Designing a minibinder for an archaeal adenosylmethionine decarboxylase

The target is adenosylmethionine decarboxylase from a Desulfurococcaceae archaeon.

Target sequence: MGGSSAYLPVGRHLYANLYDADPSLLGDERILVDSVLEALKQEGINVVDVKSWSFGGKKGGVSVIAVLEGAHVVIHTWVEYRYATLDVLVTGDHDPARIFERVKAVLKPRSYKVGFTYRGGTGGERELTTGS

Starting binder: RRYFRVEAGESEEDAEAALRKFIEEVAAENGVDASRYEKDALQVLRTLREFSPDQTIDIEVALQ

All structures and outcomes here are computed predictions, and none has been measured in the lab.

The first variant makes three mutations in the binder: R36W, S52H and Q64R. R36, in the second helix, rests against the target's Y118, while loop residues S52 and Q64 only graze the target. The variant ranks worse than the starting design and is dropped. Its position on the target is too uncertain to say which mutation matters.

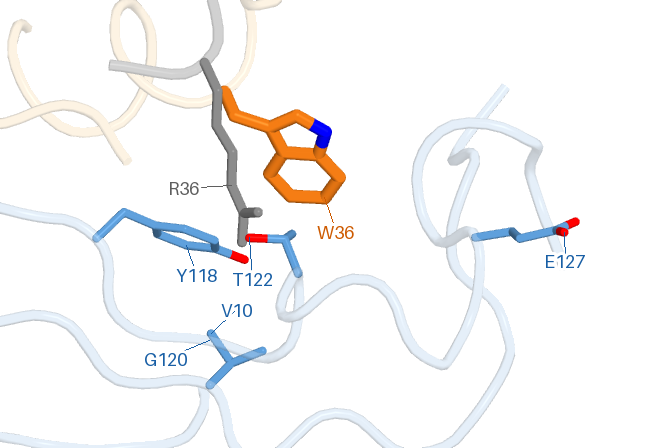
R36W near the target's V10, Y118 and T122, with the old side chain in gray, the new one in orange and target residues in blue. The close-ups each come from a single predicted structure, whose polar contacts are dashed; only those that persist from model to model count as bonds in the text.

Next come R36I, D40S and Q43H, all in the second helix. R36 lies against the target's Y118 and D40 against its F116, while Q43 just reaches its D95. This set also comes out behind in the prediction. Again there is no reliable placement from which to read a cause.

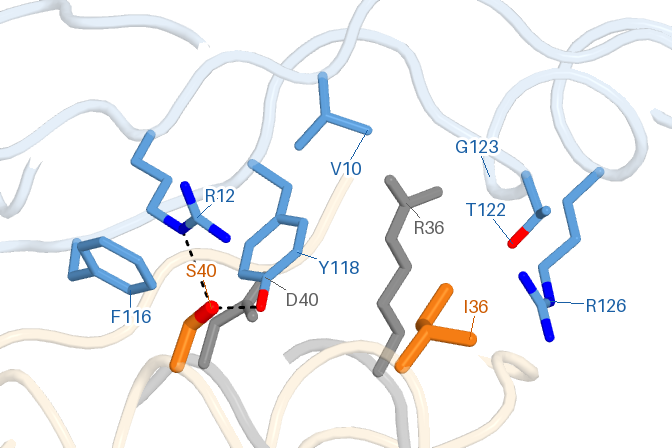
D40S and R36I near the target's R12, F116 and Y118.

E60D shortens an acidic side chain in the binder's second strand, where E60 pairs backbone to backbone with the target's V114. The ranking is about the same, so E60 stays. Aspartate keeps the pairing, extends it to the target's F116 and hydrogen bonds to its Y15. Backbone pairing may simply be indifferent to which acid sits here.

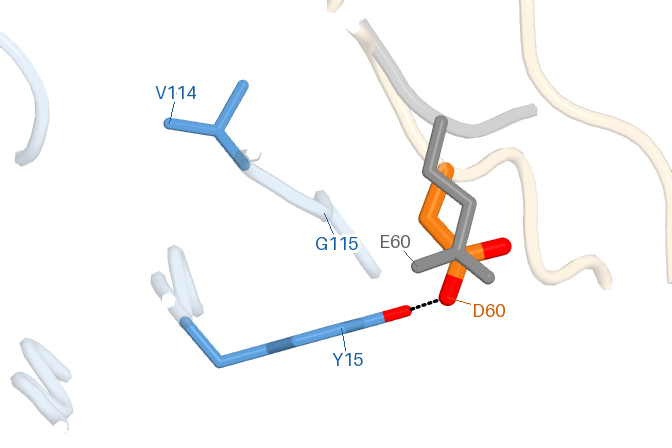
E60D beside the target's Y15, V114 and G115.

Q55E puts a charge in the loop before that strand, where Q55 hydrogen bonds to the target's K104 and leans on its Y112. The variant ranks better and becomes the best design so far. E55 now hydrogen bonds to Y112. Elsewhere, the binder's Y37 moves from the target's F116 to its Y118, and A62 gains a backbone bond to F116 as D58 loses one to the target's V114. An acid plausibly suits the neighborhood of a lysine, though the rearrangement may also contribute.

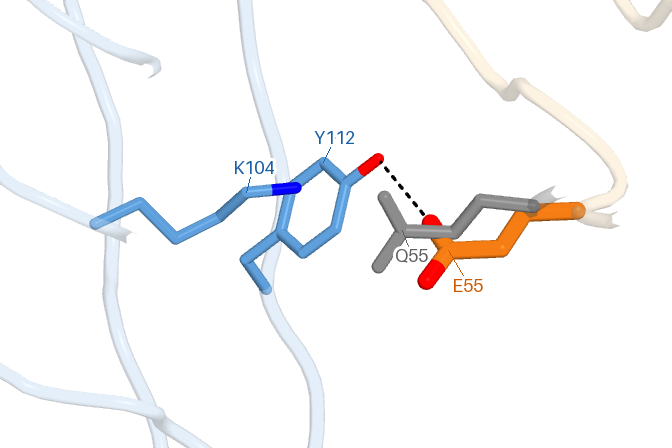
Q55E with the target's K104 and Y112.

D40G removes a side chain from the second helix. In the best design so far, D40 forms a salt bridge with the target's R12 and presses against its F116 and Y118. The result ranks far better, and G40 joins E55. The target's Y118 now hydrogen bonds to the binder's backbone at Y37, G40 and A41, and the binder's K39 gains a salt bridge with the target's D93. Glycine usually costs a helix stability, but here it probably clears room for the tyrosine, which seems worth more than the lost salt bridge.

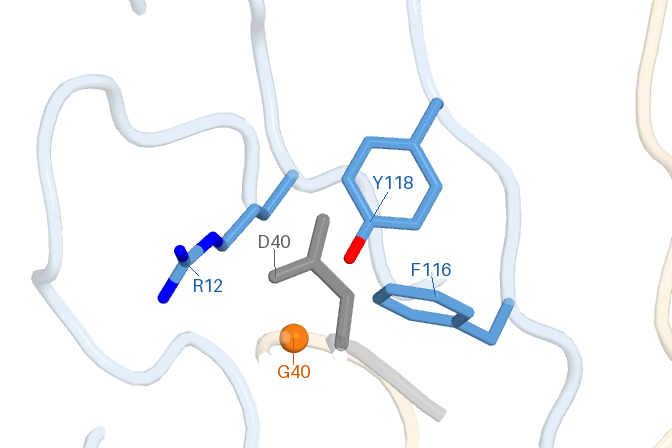
D40G with the target's R12, F116 and Y118.

R36E reverses the charge of a helix residue that now only brushes the target's Y118. It comes out behind, and R36 is retained. Glutamate contacts the target's L8 and P9 and forms a salt bridge with its R12, but also sits near its acidic D93. Repulsion could offset the new contacts in this particular arrangement.

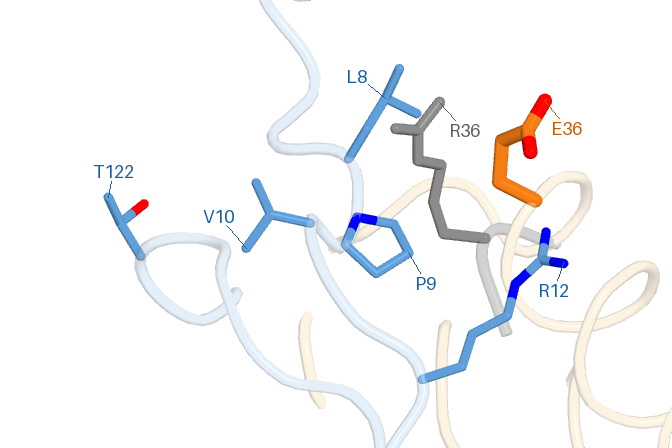
R36E among the target's L8, P9, V10 and R12.

The next variant combines K39P and F51M in the second helix with D58E in the second strand. K39 pairs with the target's D93 while lying near its like-charged R12, F51 rests on its E101, and D58 skims its V114. The combination ranks worse. M51 reaches the target's R98 as well as E101, and E58 makes little contact. The K39 salt bridge is gone, as are the backbone bonds from the binder's Y37 and A41 to the target's Y118. Proline may distort the helix, though its effect is not isolated.

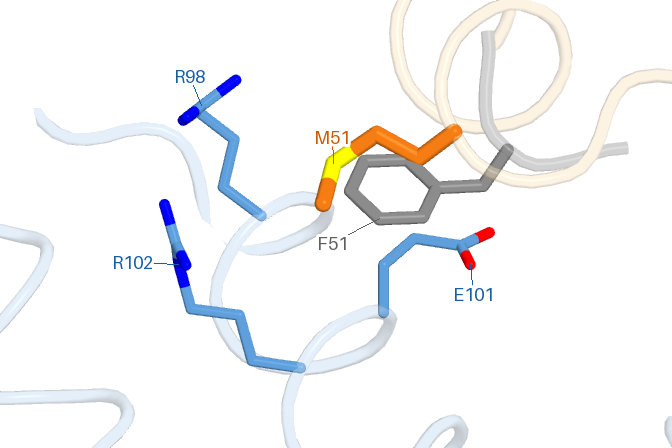
F51M with the target's R98, E101 and R102.

V32Y, Q43R and F51R are tried together. Loop residue V32 has no lasting contact, Q43 hydrogen bonds to the target's R12 and the backbone of its D93, and F51 lies against its E101. The prediction puts this variant far behind, with no dependable binding position. Arginine at 43 could clash in charge with the target's R12, but that is only a guess.

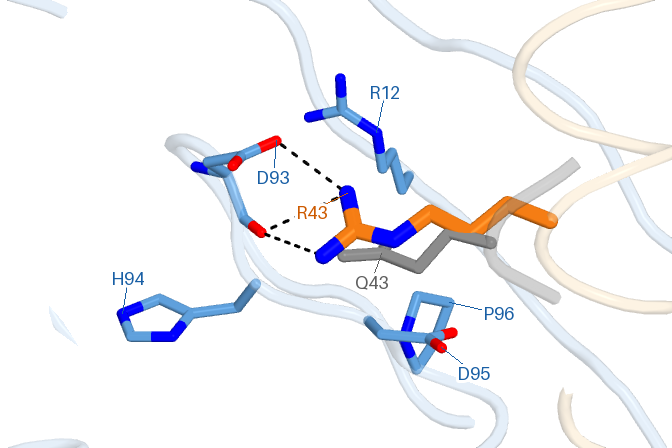
Q43R near the target's R12, D93 and D95.

F51M is then made alone, replacing the ring that rests on the target's E101 with a flexible chain. It ranks worse. Methionine touches both R98 and E101 on the target, but the binder shifts, losing the K39 salt bridge and the bonds from Y37 and A41 to the target's Y118. Gains at one end of the helix appear to cost contacts at the other.

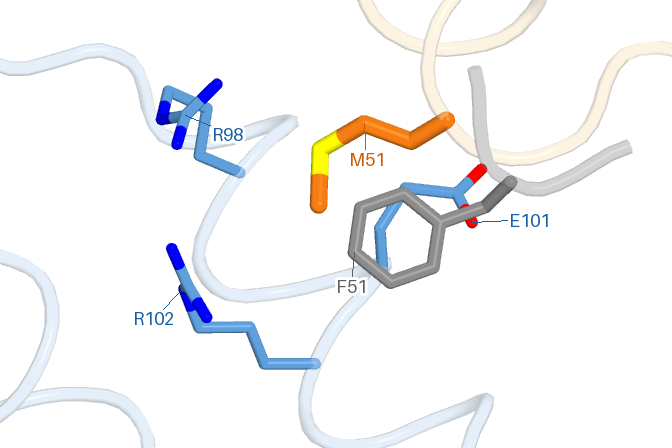
F51M on its own, beside the target's R98, E101 and R102.

Y3W enlarges an aromatic residue in the first strand, where Y3 currently has no consistent contact with the target. The variant comes out far behind. Tryptophan only grazes the target's V114, and the binder's I59 loses contact with the target's G115. These small changes do not explain so large a drop.

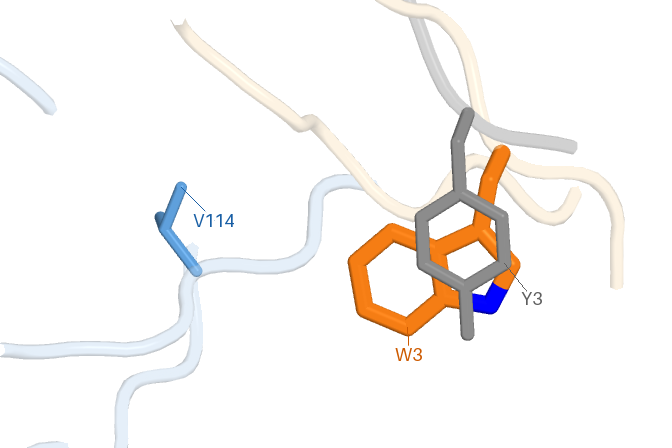
Y3W near the target's V114.

A41V and Q43E in the second helix come with I59S in the second strand. A41 touches the target's F116 and bonds through its backbone to Y118, Q43 bonds to the target's R12 and D93, and I59 lies over its G115. This ranks far worse. The binder moves: V41 keeps F116 but loses Y118, E43 forms a salt bridge with R12 but loses D93, and S59 meets the target's V114. Crowding at 41 or the loss of a hydrophobic side chain at 59 could each be responsible.

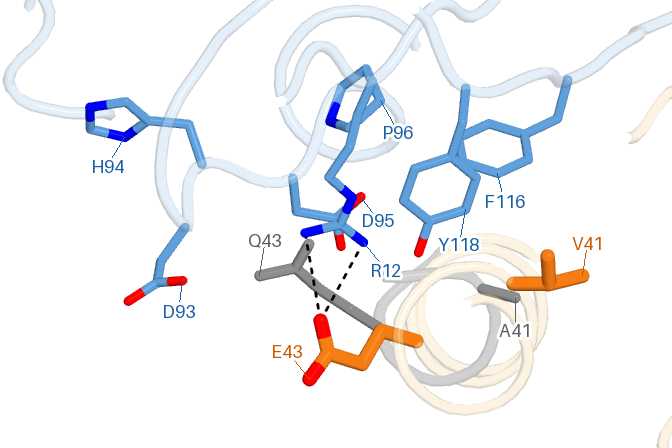
Q43E and A41V with the target's R12, D93, F116 and Y118.

Another set is V44L, E60F and L63I. V44, in the second helix, nestles against the target's P96, A97 and F116. E60 hydrogen bonds to the target's Y15 alongside the strand pairing, and L63, in the tail, has only a glancing contact. The variant falls far behind in the prediction. With the binder displaced, L44 keeps only F116, F60 trades Y15 for the target's T129 and T130, and I63 meets its R126. Larger side chains may fit poorly at 44 or 60, but neither is tested alone.

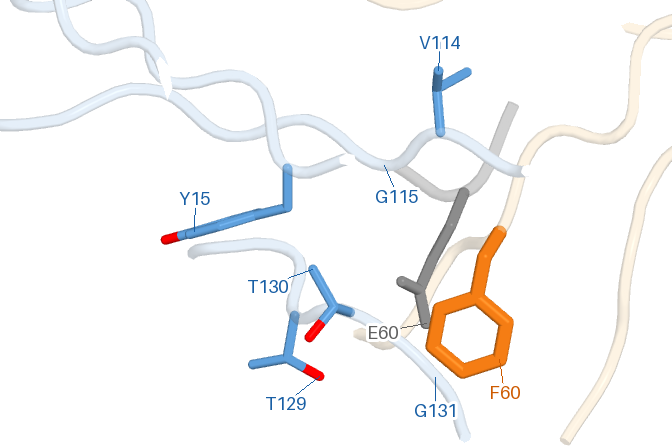
E60F with the target's Y15, V114, T129 and T130.

F51E swaps the ring lying against the target's E101 for an acid. It ranks far worse. The new glutamate forms a salt bridge with the target's R98, yet remains right beside the negative E101. Repulsion and lost hydrophobic contact likely outweigh the bridge.

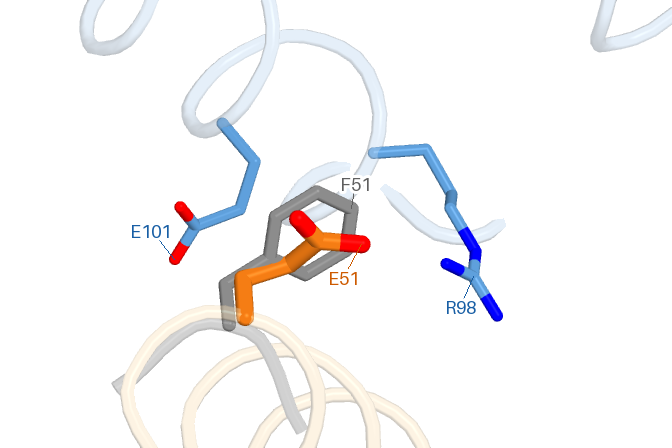
F51E with the target's R98 and E101.

R36V, K39P and F51M change three positions along the second helix. R36 brushes the target's Y118, K39 pairs with its D93, and F51 contacts its E101. Together they rank worse. The binder shifts, with V36 and P39 hardly reaching Y118 and M51 spanning the target's R98 and E101. The backbone bonds from the binder's Y37 and A41 to Y118 disappear again, a plausible cost that also arises with F51M alone.

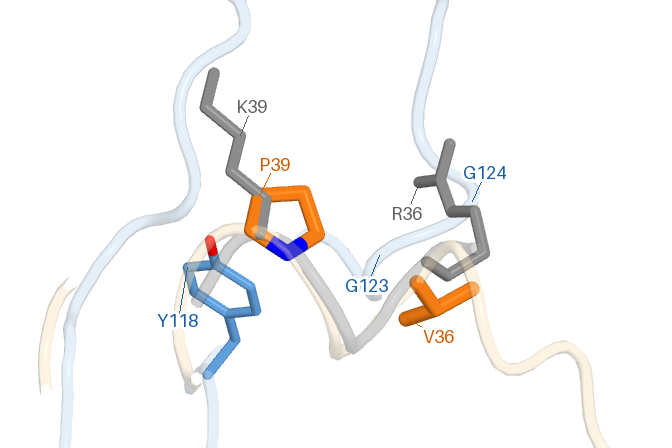
R36V and K39P near the target's Y118, G123 and G124, with the old binder overlaid on the new pose.

G31L adds a side chain to a binder loop that makes no stable contact at this position. The variant comes out behind. Leucine gains only a faint contact with the target's E125, while the binder's I59 leaves the target's G115. The loop may need glycine's flexibility, though the contacts do not settle this.

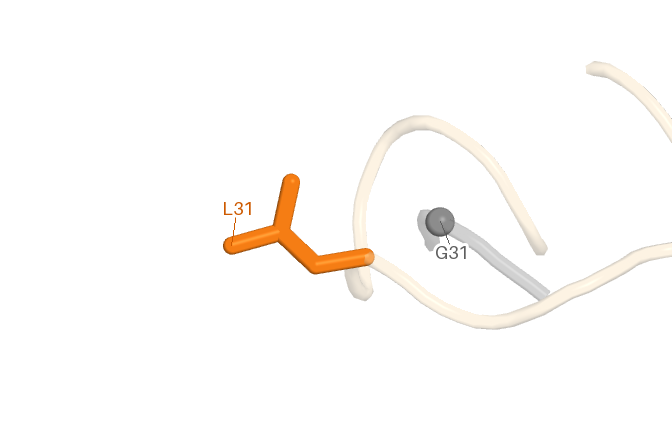
G31L, with no target residue close enough to be drawn.

A62Q lengthens a tail residue whose backbone hydrogen bonds to the target's F116 and T117. The ranking is essentially unchanged, and A62 stays. Glutamine keeps the same bonds, suggesting that the backbone does the work here.

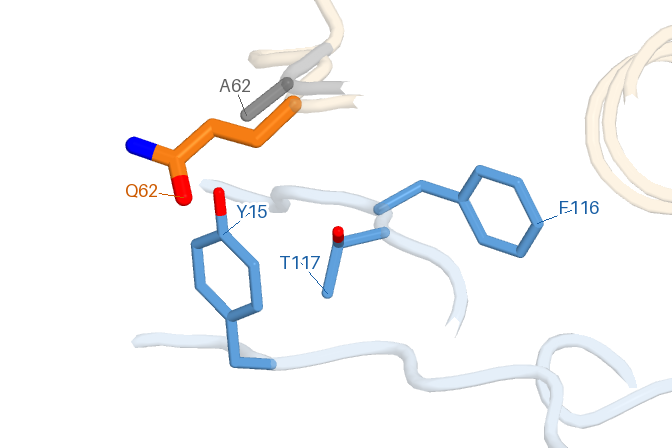
A62Q beside the target's Y15, F116 and T117.

R36E and F51M return, this time with I59L. R36 skims the target's Y118, F51 rests on its E101, and I59 covers its G115. The trio ranks better, and all three mutations are carried forward. The binder settles into a shifted position, with the backbone of E36 bonding to Y118, M51 touching the target's R98 and E101, and L59 against its V114. The binder's Y37 moves to the target's F116 and Y3 meets its K113, while the K39 salt bridge is lost. R36E and F51M each ranked worse alone, so context seems to matter. Leucine may help the strand accommodate the shift, but I59L is never tested by itself.

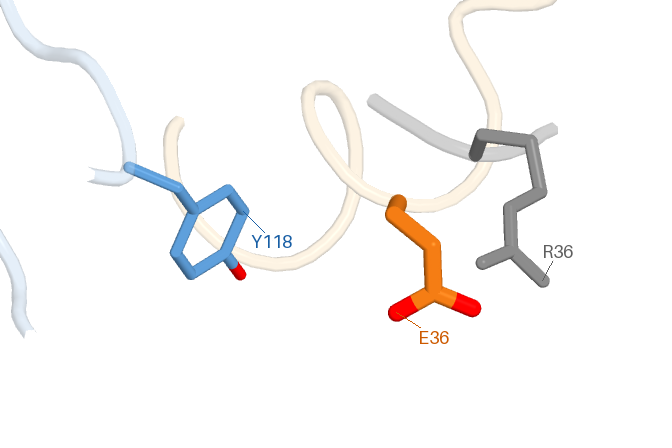
R36E near the target's Y118, with the old binder overlaid on the new pose.

Y3W, E12D and K39P are made on this new design. Y3 leans on the target's K113, E12 in the first helix has no regular contact, and K39 just grazes the target's Y118. The variant ranks worse and is dropped. W3 keeps K113, D12 stays out of contact, and P39 meets the target's G123 and G124. The binder's E36 loses its bond to Y118, and Y37 leaves the target's F116. Proline could be disturbing the helix, but Y3W also fared poorly alone.

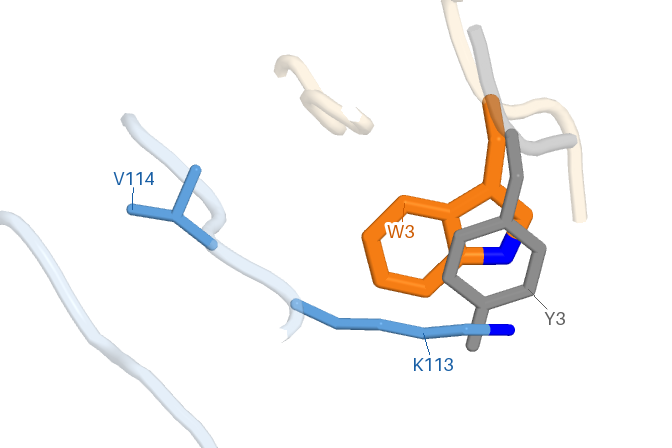
Y3W with the target's K113 and V114.

The best design overall carries R36E, D40G, F51M, Q55E and I59L. It ranks far better than the start, and its interface is predicted with confidence.

Final binder: RRYFRVEAGESEEDAEAALRKFIEEVAAENGVDASEYEKGALQVLRTLREMSPDETIDLEVALQ

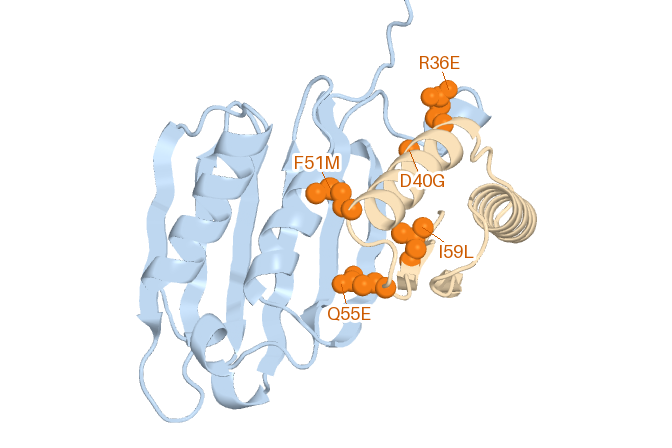
The final complex, with the target in pale blue, the binder in pale orange and the side chains that differ from the start as orange spheres.

For this target, the predictions favor a helix and a strand working together. On the binder's helix, glycine at 40 gives the clearest gain, apparently by letting the target's Y118 reach the backbone. Y37, V44 and L48 provide hydrophobic contact with the target's L14, F100 and F116, and T47 hydrogen bonds to its D95. Position 51 suits an uncharged, hydrophobic side chain against the target's R98 and E101, with methionine favored only alongside E36 and L59. In the following loop, a small polar S52 and an acidic E55 engage the target's K104.

On the binder's strand, the predictions favor backbone pairing from 58 and 60 to the target's V114, a hydrophobic residue at 59, and an acid at 60 for the target's Y15. They disfavor glutamate at 51, tryptophan at 3 and leucine at 31. Proline at 39 and larger side chains at 41 and 44 also look risky, though they appear only in combinations. A new salt bridge is no guarantee of a better ranking here, especially when it brings an acid close to another on the target.